A minibinder against an archaeal PemK/MazF toxin

The target was an archaeal PemK/MazF family toxin from a type II toxin-antitoxin system.

Target sequence: MGVFKEGDIVIGKVSFADSHIFKIRPTLIIVERFTSNDFVVLYITKTSYSDEYSIPIYANDIETGHIKYIPSYVRVNKPHILPRNKLYNKVAELKEEKMKQITEVWEKYRE

Starting binder sequence: LSIKELDRMMLREFERRLRRYRQQAALLAQQAGGPYGPAGARRASEDDDAVEDAEPSPAYASLQDFFMKVYRVRKAYRRELAQQ

Structure prediction before any mutation:
């Protein structure tokens, strides 16, 4: 299995409604190995919300790889704590400057 | 306490709470998926946007709030290490 790091976009099993519903979706790693086995990720959606919590990812924000929809939106108000076995394959990696933007917005939102 | 000791203690407490939350969620899923009921979690369609907007449960929201406290301590500890 590969090692996932902050800035990687990884396909993950994201659960909702107390684990009764899930989706298999791209997620952005914002904290790698927060515990010995867990990552903190932000949910990525194709849906454009008209709120302050959506950050678009364009093609020029991607360092390596690709994502299916351009733009896609990182939802800074939708963090998830996922164990390693709910993270599957890496599909892309964001540029450092984009990660800094996202991280600053996320940290500010959670103040 | 030093920032290093606080980081360690808060991480241990977070791991304890996360384990408890997951054990409770697994028990509830087992009860919902008993011998006569439907199996565990349902996969939502890719286009089901309402699922994405659902509010987290109070238990999960509490865990996320505590995570942020642990995260901020970890960040302070990492900042102190970088200055050494």
């Amino acid at each position: 299995m590969g090692v996932f790091k902050e800035g990687d976009i990884v396909i993950g099993k994201v659960s909702f409604a107390d684990s009764h519903i899930f989706k298999i979706r791209p997620t952005l790693i914002i904290v790698e190995r927060f515990t010995s086995n867990d990552f903190v990720v932000l949910y990525i959606t194709k849906t454009s919300y008209s709120d302050e919590y959506s950050i678009p990812i364009y093609a020029n924000d991607i360092e390596t790889g690709h994502i299916k929809y351009i733009p896609s939106y990182v939802r800074v108000n939708k963090p998830h704590i996922l164990p390693r076995n709910k993270l599957y394959n890496k599909v892309a990696e964001l540029k450092e400057e984009k990660m800094k933007q996202i991280t600053e917005v996320w940290e500010k939102y959670r103040e | 306490l030093s920032i290093k000791e606080l980081d360690r203690m808060m991480l241990r407490e977070f791991e304890r709470r996360l384990r408890r939350y997951r054990q409770q969620a697994a028990l509830l899923a087992q009860q919902a998926g008993g011998p006569y009921g439907p199996a565990g979690a349902r996969r939502a369609s890719e286009d089901d946007d309402a699922v994405e907007d659902a509010e987290p449960s109070p238990a999960y929201a509490s865990l996320q709030d505590f995570f942020m406290k642990v995260y901020r301590v970890r960040k302070a500890y990492r900042r102190e290490l970088a200055q050494q």

The site ran from a strand around target F22, past a polar region containing K23 and Y43, to a largely nonpolar surface formed by F34, V40, I81 and W106. The binder, 84 residues long, met it with three helices and an extended loop. All structures and binding effects described here were computed, not measured. Each round was compared with the parent sequence, the best design up to that point.

The predicted effect of Y21W and D48E, in the first round, was that binding became neither stronger nor weaker. Binder position 21 only grazed target D18 with either ring. Position 48 hydrogen-bonded to target K23 through its backbone, which a longer side chain left intact.

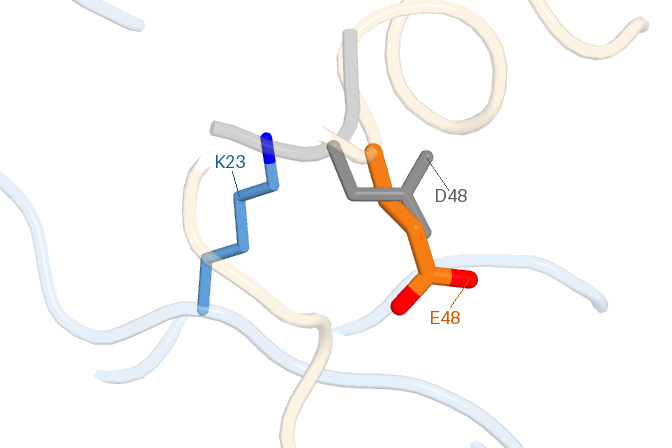
D48E beside target K23, with the old side chain gray, the new one orange and target residues blue. Here and below, any dashes link polar atoms that lie close in one sampled model; only those that persist from model to model count as bonds in the text.

For R22E with Y71F, the predicted verdict was unfavorable. Binder R22 had formed a salt bridge with target D38 and rested on P83, whereas glutamate, sharing the charge of D38, held no steady contact. Binder F71 still packed against target V31, W106 and E107 but lacked the hydroxyl that had bonded to E107. Either loss could have mattered.

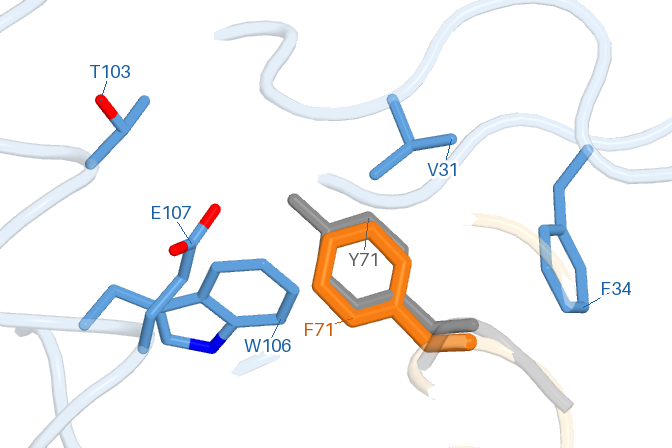
Y71F among target V31, F34, W106 and E107.

R43E appeared in the model to be a non-event for binding. Arginine had lain against target F22 and I24, and glutamate reached only F22. Neither the charge nor the extra contact seemed important, and the parent sequence stood.

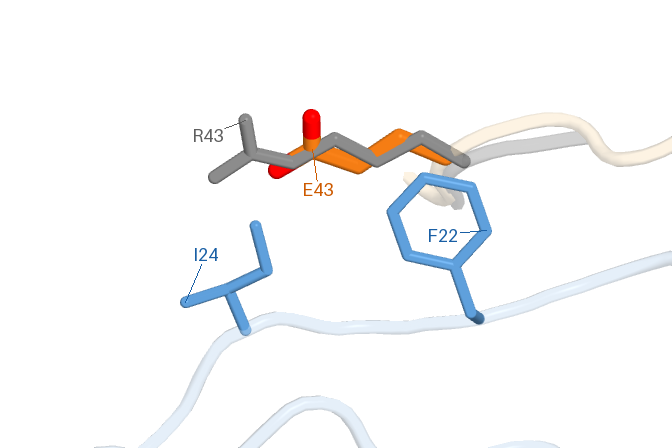
R43E beside target F22 and I24.

For the F67R and M68G variant, predicted binding deteriorated sharply, and no reliable pose emerged. In the binder's third helix, F67 had nestled among target F34, V40 and W106, while M68 covered W106 and R110. A charge on that nonpolar surface and a helix-weakening glycine were both plausible causes.

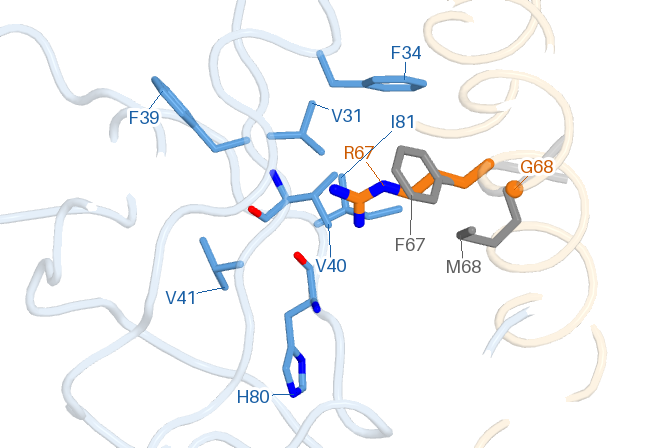
F67R and M68G laid onto the earlier design's pose, near target V31, F34, V40 and I81.

Upon substitution with R22I and R42S, the complex was predicted to form far less readily, and its pose was uncertain. Isoleucine could not replace the salt bridge from binder R22 to target D38. Binder R42 had paired with target H20 and F22 through backbone hydrogen bonds, which serine could in principle also make, so the old contacts did not fully explain so large a loss.

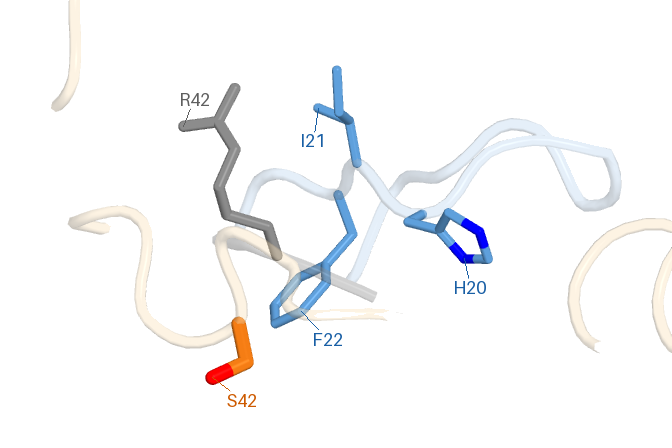
R42S beside target H20, I21 and F22.

With A44G and E52K, binding was predicted to become weaker. Binder G44 kept the backbone bond to target F22 but lost alanine's packing on K23. In the second helix, binder E52 had formed salt bridges with target K23 and R25 and hydrogen bonds with Y43, T45 and Y49, whereas lysine merely brushed Y49. Charge reversal beside basic residues was a likely contributor.

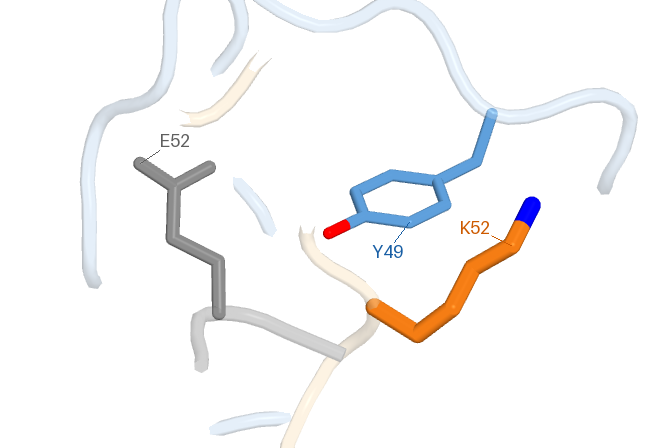
E52K near target Y49, with the old binder laid onto the new pose.

For D7Y, A25Q, A32Q and R43E together, the computed verdict was favorable, and this variant became the parent sequence. Binder Q32 hydrogen-bonded to target H20, which alanine had only skimmed, while Y7 and Q25 lightly touched target F34 and D18. E43 again kept F22 and lost I24. Nearby, binder E46 gained a salt bridge to target K46 and a hydrogen bond to Y69. R43E alone had been neutral, but no single substitution could be credited.

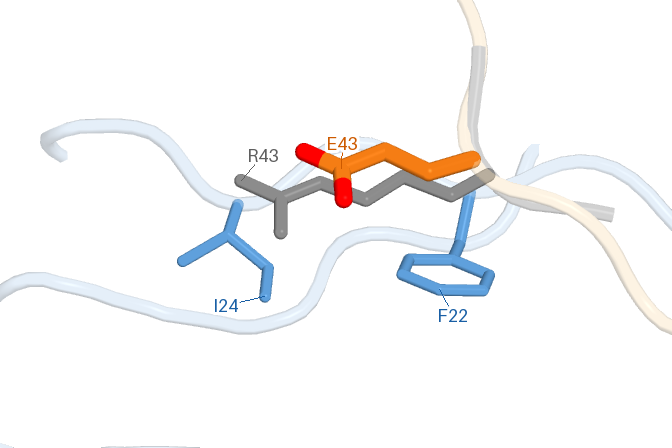
R43E next to target F22 and I24.

M68W was a predicted gain for binding and was carried forward. Like methionine, tryptophan lay on target W106 and R110, and its broad ring presumably covered the aromatic and arginine side chains more fully. The gain came although binder Y60, Q64 and R72 lost hydrogen bonds to the target backbone.

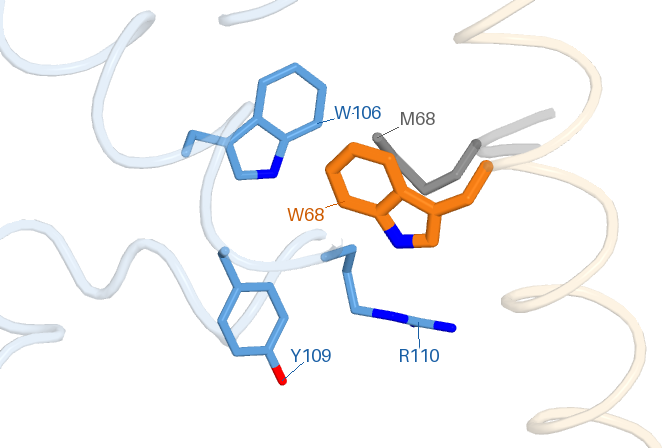
M68W among target W106, Y109 and R110.

For the reversion E43R, computed binding persisted unchanged. Arginine recovered the contact with target I24 alongside F22, again suggesting that either charge suited this loop position. The parent sequence kept E43.

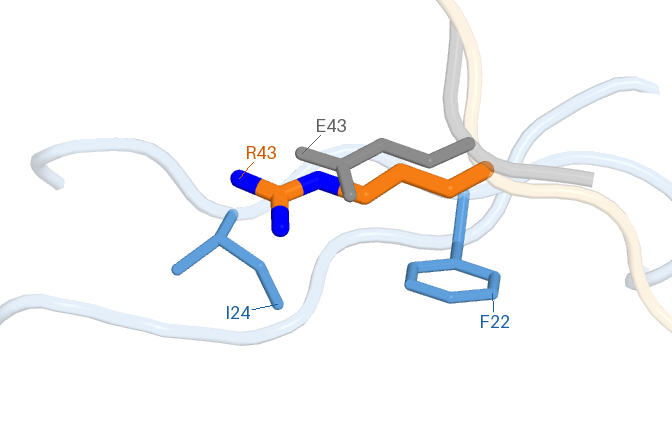
E43R beside target F22 and I24.

With E52F and W68D, the modelled complex formed less readily. Binder F52 packed along target V14 to F16 and I21 to K23, but gave up the salt bridge to K23 and hydrogen bonds to Y43 and Y49. Binder D68 gained a salt bridge with target R110 but left W106. The new contacts evidently did not repay those lost, though the two effects could not be separated.

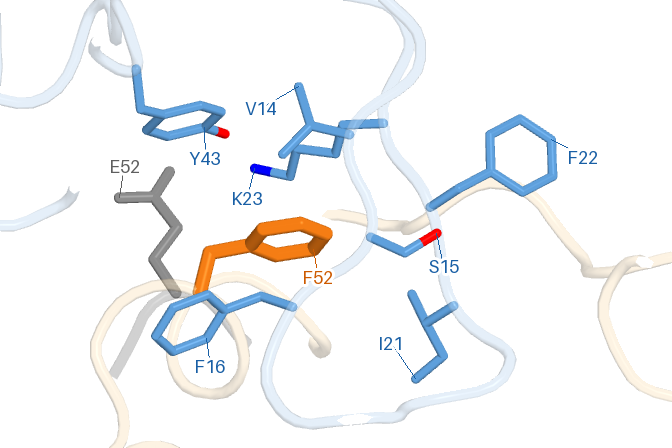
E52F among target F16, I21, F22, K23 and Y43.

L11M with E52D was expected to leave binding neither stronger nor weaker. Binder M11 added target T35 to leucine's contact with F34. The shorter D52 lost target F16 and Y49 but kept the K23 salt bridge and Y43 hydrogen bond, which suggested that the carboxylate mattered more than its reach.

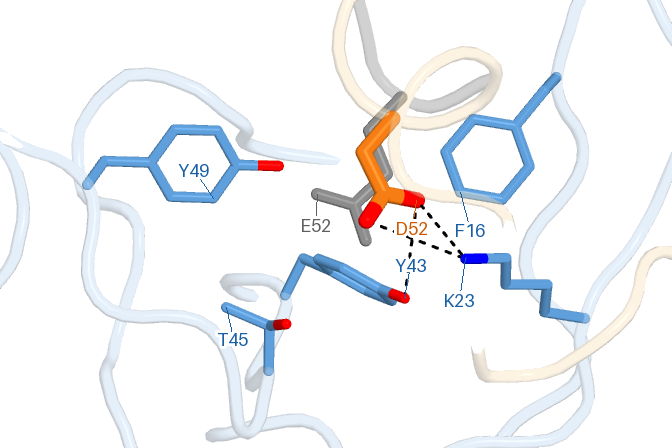
E52D among target F16, K23, Y43, T45 and Y49.

On D47L and F67L, the predicted verdict was neutral. Binder position 47 lost its salt bridge to target K46, apparently a dispensable one. Binder L67 kept target F34 and V40 and exchanged W106 for I81, so an aromatic ring did not seem essential there.

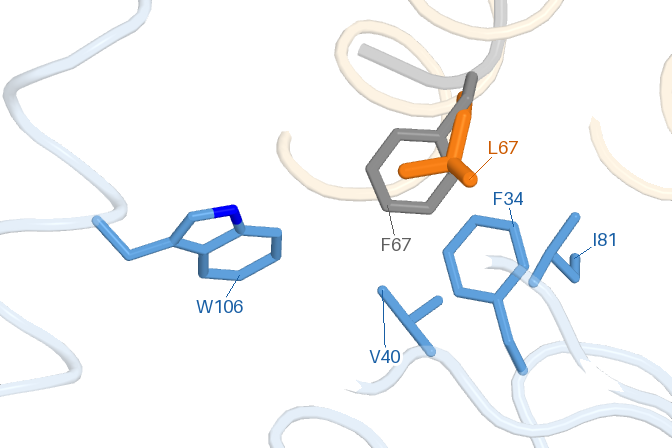
F67L among target F34, V40, I81 and W106.

D49E with V70I amounted to a computed loss for binding. Binder position 49 traded its hydrogen bond and packing with target T47 for a salt bridge to K23, while I70 rested on target F34 as valine had. Binder E46 and D47 also lost salt bridges to target R25 and K46. Those had vanished in neutral rounds too, so the cause remained unclear.

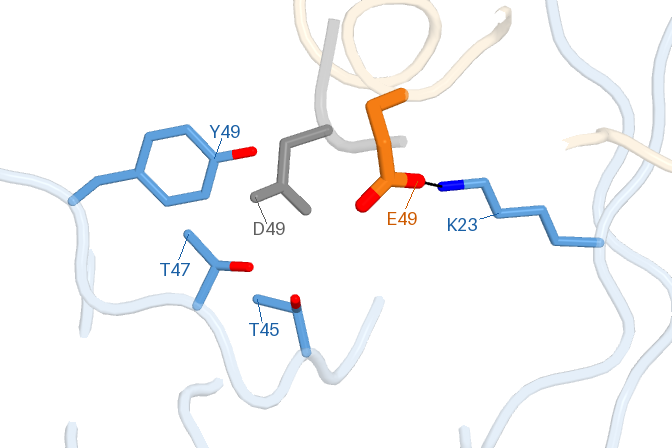
D49E near target K23, T45, T47 and Y49.

For the S45Q variant, modelled binding stayed as it was. Both side chains made only glancing contact with target K23, consistent with a loop position at the margin of the interface.

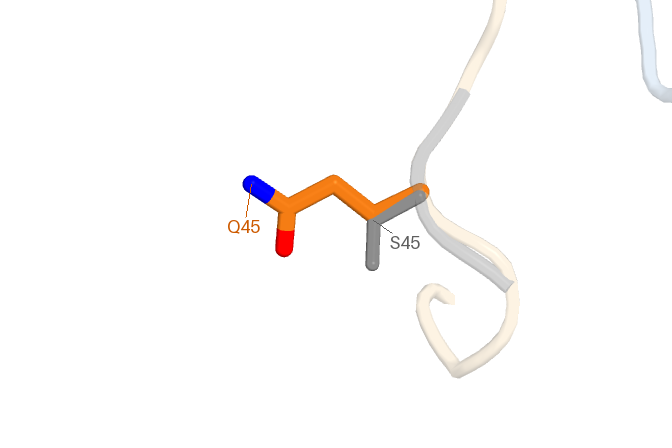
S45Q, with no target residue close enough to be drawn.

Upon substitution with Q64L and F67M, the complex was predicted to form more readily, and both entered the parent sequence. Binder Q64 had by then only grazed target P79, whereas leucine packed on I81. Binder M67 retained target F34, V40 and W106 and also reached I81. Fuller nonpolar coverage of I81 was a plausible reason for the pair's gain.

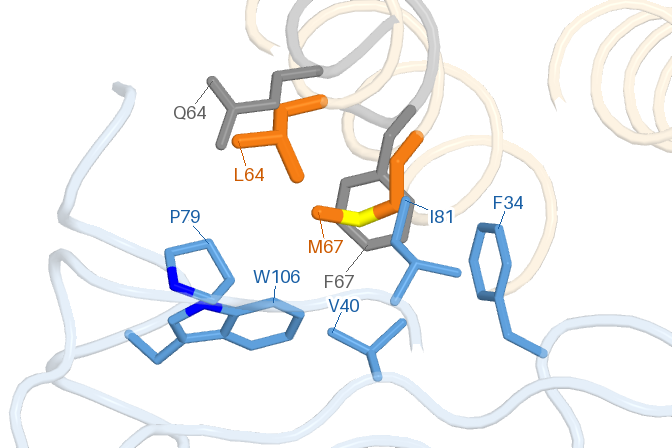
F67M and Q64L among target F34, V40, P79, I81 and W106.

The predicted effect of F14D and A41G was that binding became much weaker. Binder F14, in the first helix, had packed against target F34, T35 and I81, and aspartate exchanged all three for a salt bridge with R33. Binder G41 lost most of alanine's contact with target H20 and F22. Both substitutions removed nonpolar packing, which the new ion pair apparently could not replace.

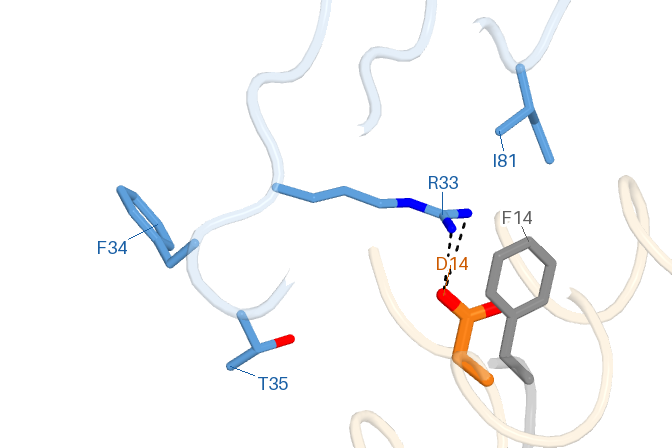
F14D near target R33, F34, T35 and I81.

For E15T and K75L, the modelled verdict was neutral. Binder position 15 drew back from target T35, and position 75 lost its packing and salt bridge with target E107. These contacts seemed to contribute little, although a new bond from binder R72 to the E107 backbone may have compensated.

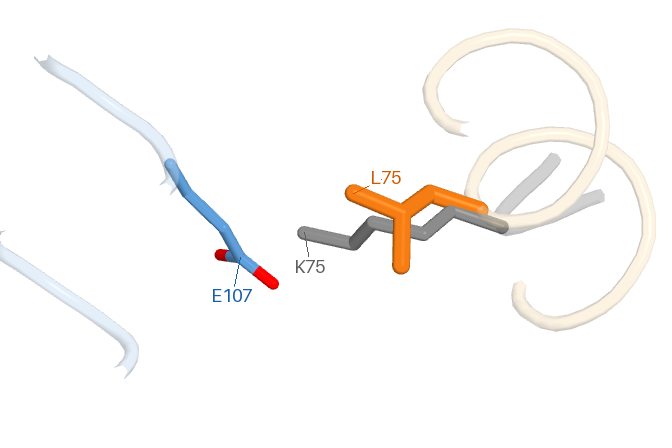
K75L beside target E107.

E52D on its own was a predicted non-event for binding. Aspartate lost target F16 and T45 but again held K23 and Y43, supporting the inference that either acid served. The parent sequence kept E52.

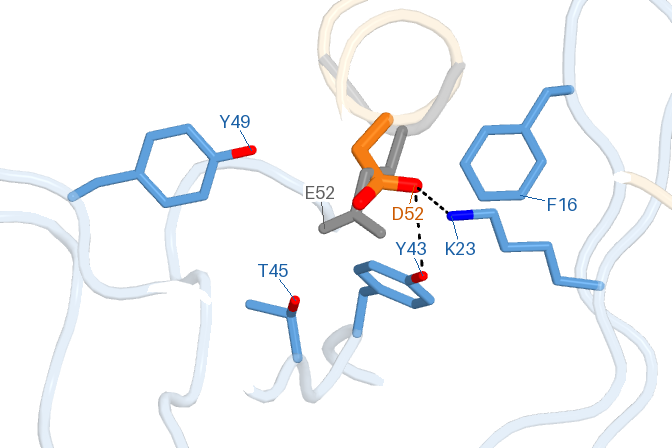
E52D among target F16, K23, Y43, T45 and Y49.

The best design overall carried D7Y, A25Q, A32Q, R43E, Q64L, F67M and M68W. It was predicted to bind far better than the starting design, with a confidently modelled interface.

Final binder sequence: LSIKELYRMMLREFERRLRRYRQQQALLAQQQGGPYGPAGAREASEDDDAVEDAEPSPAYASLLDFMWKVYRVRKAYRRELAQQ

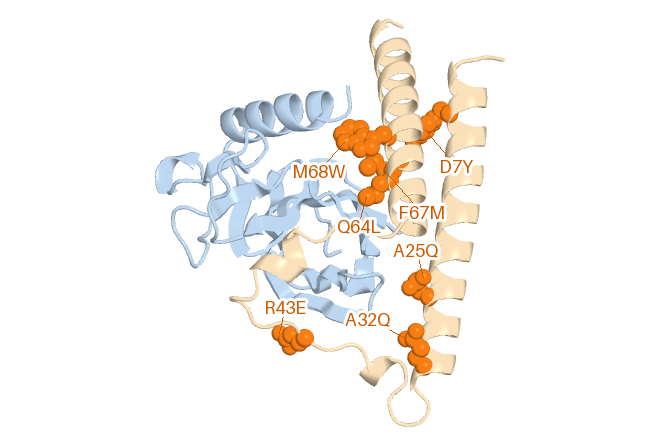
The final complex, with the target pale blue, the binder pale orange and side chains that differ from the start as orange spheres.

The predictions favored nonpolar coverage of target F34, V40, I81 and W106, supplied by binder F14, L64 and M67, with tryptophan at 68 across target W106 and R110. They also favored an acid of either length at binder 52, facing target K23 and Y43, and the retention of binder R22 opposite target D38, Y71 beside target E107 and D49 at target T47. The binder loop paired its backbone with target H20 and F22, and fared best with A41, R42 and A44 intact. Binder positions 43, 45, 47, 48 and 75 tolerated the changes tried.

The predictions disfavored variants that put a charge at binder 14, 67 or 68, introduced glycine at 41, 44 or 68, or removed the acid at 52 or the arginine at 22. All of these came from paired substitutions, so the individual assignments remained inferences.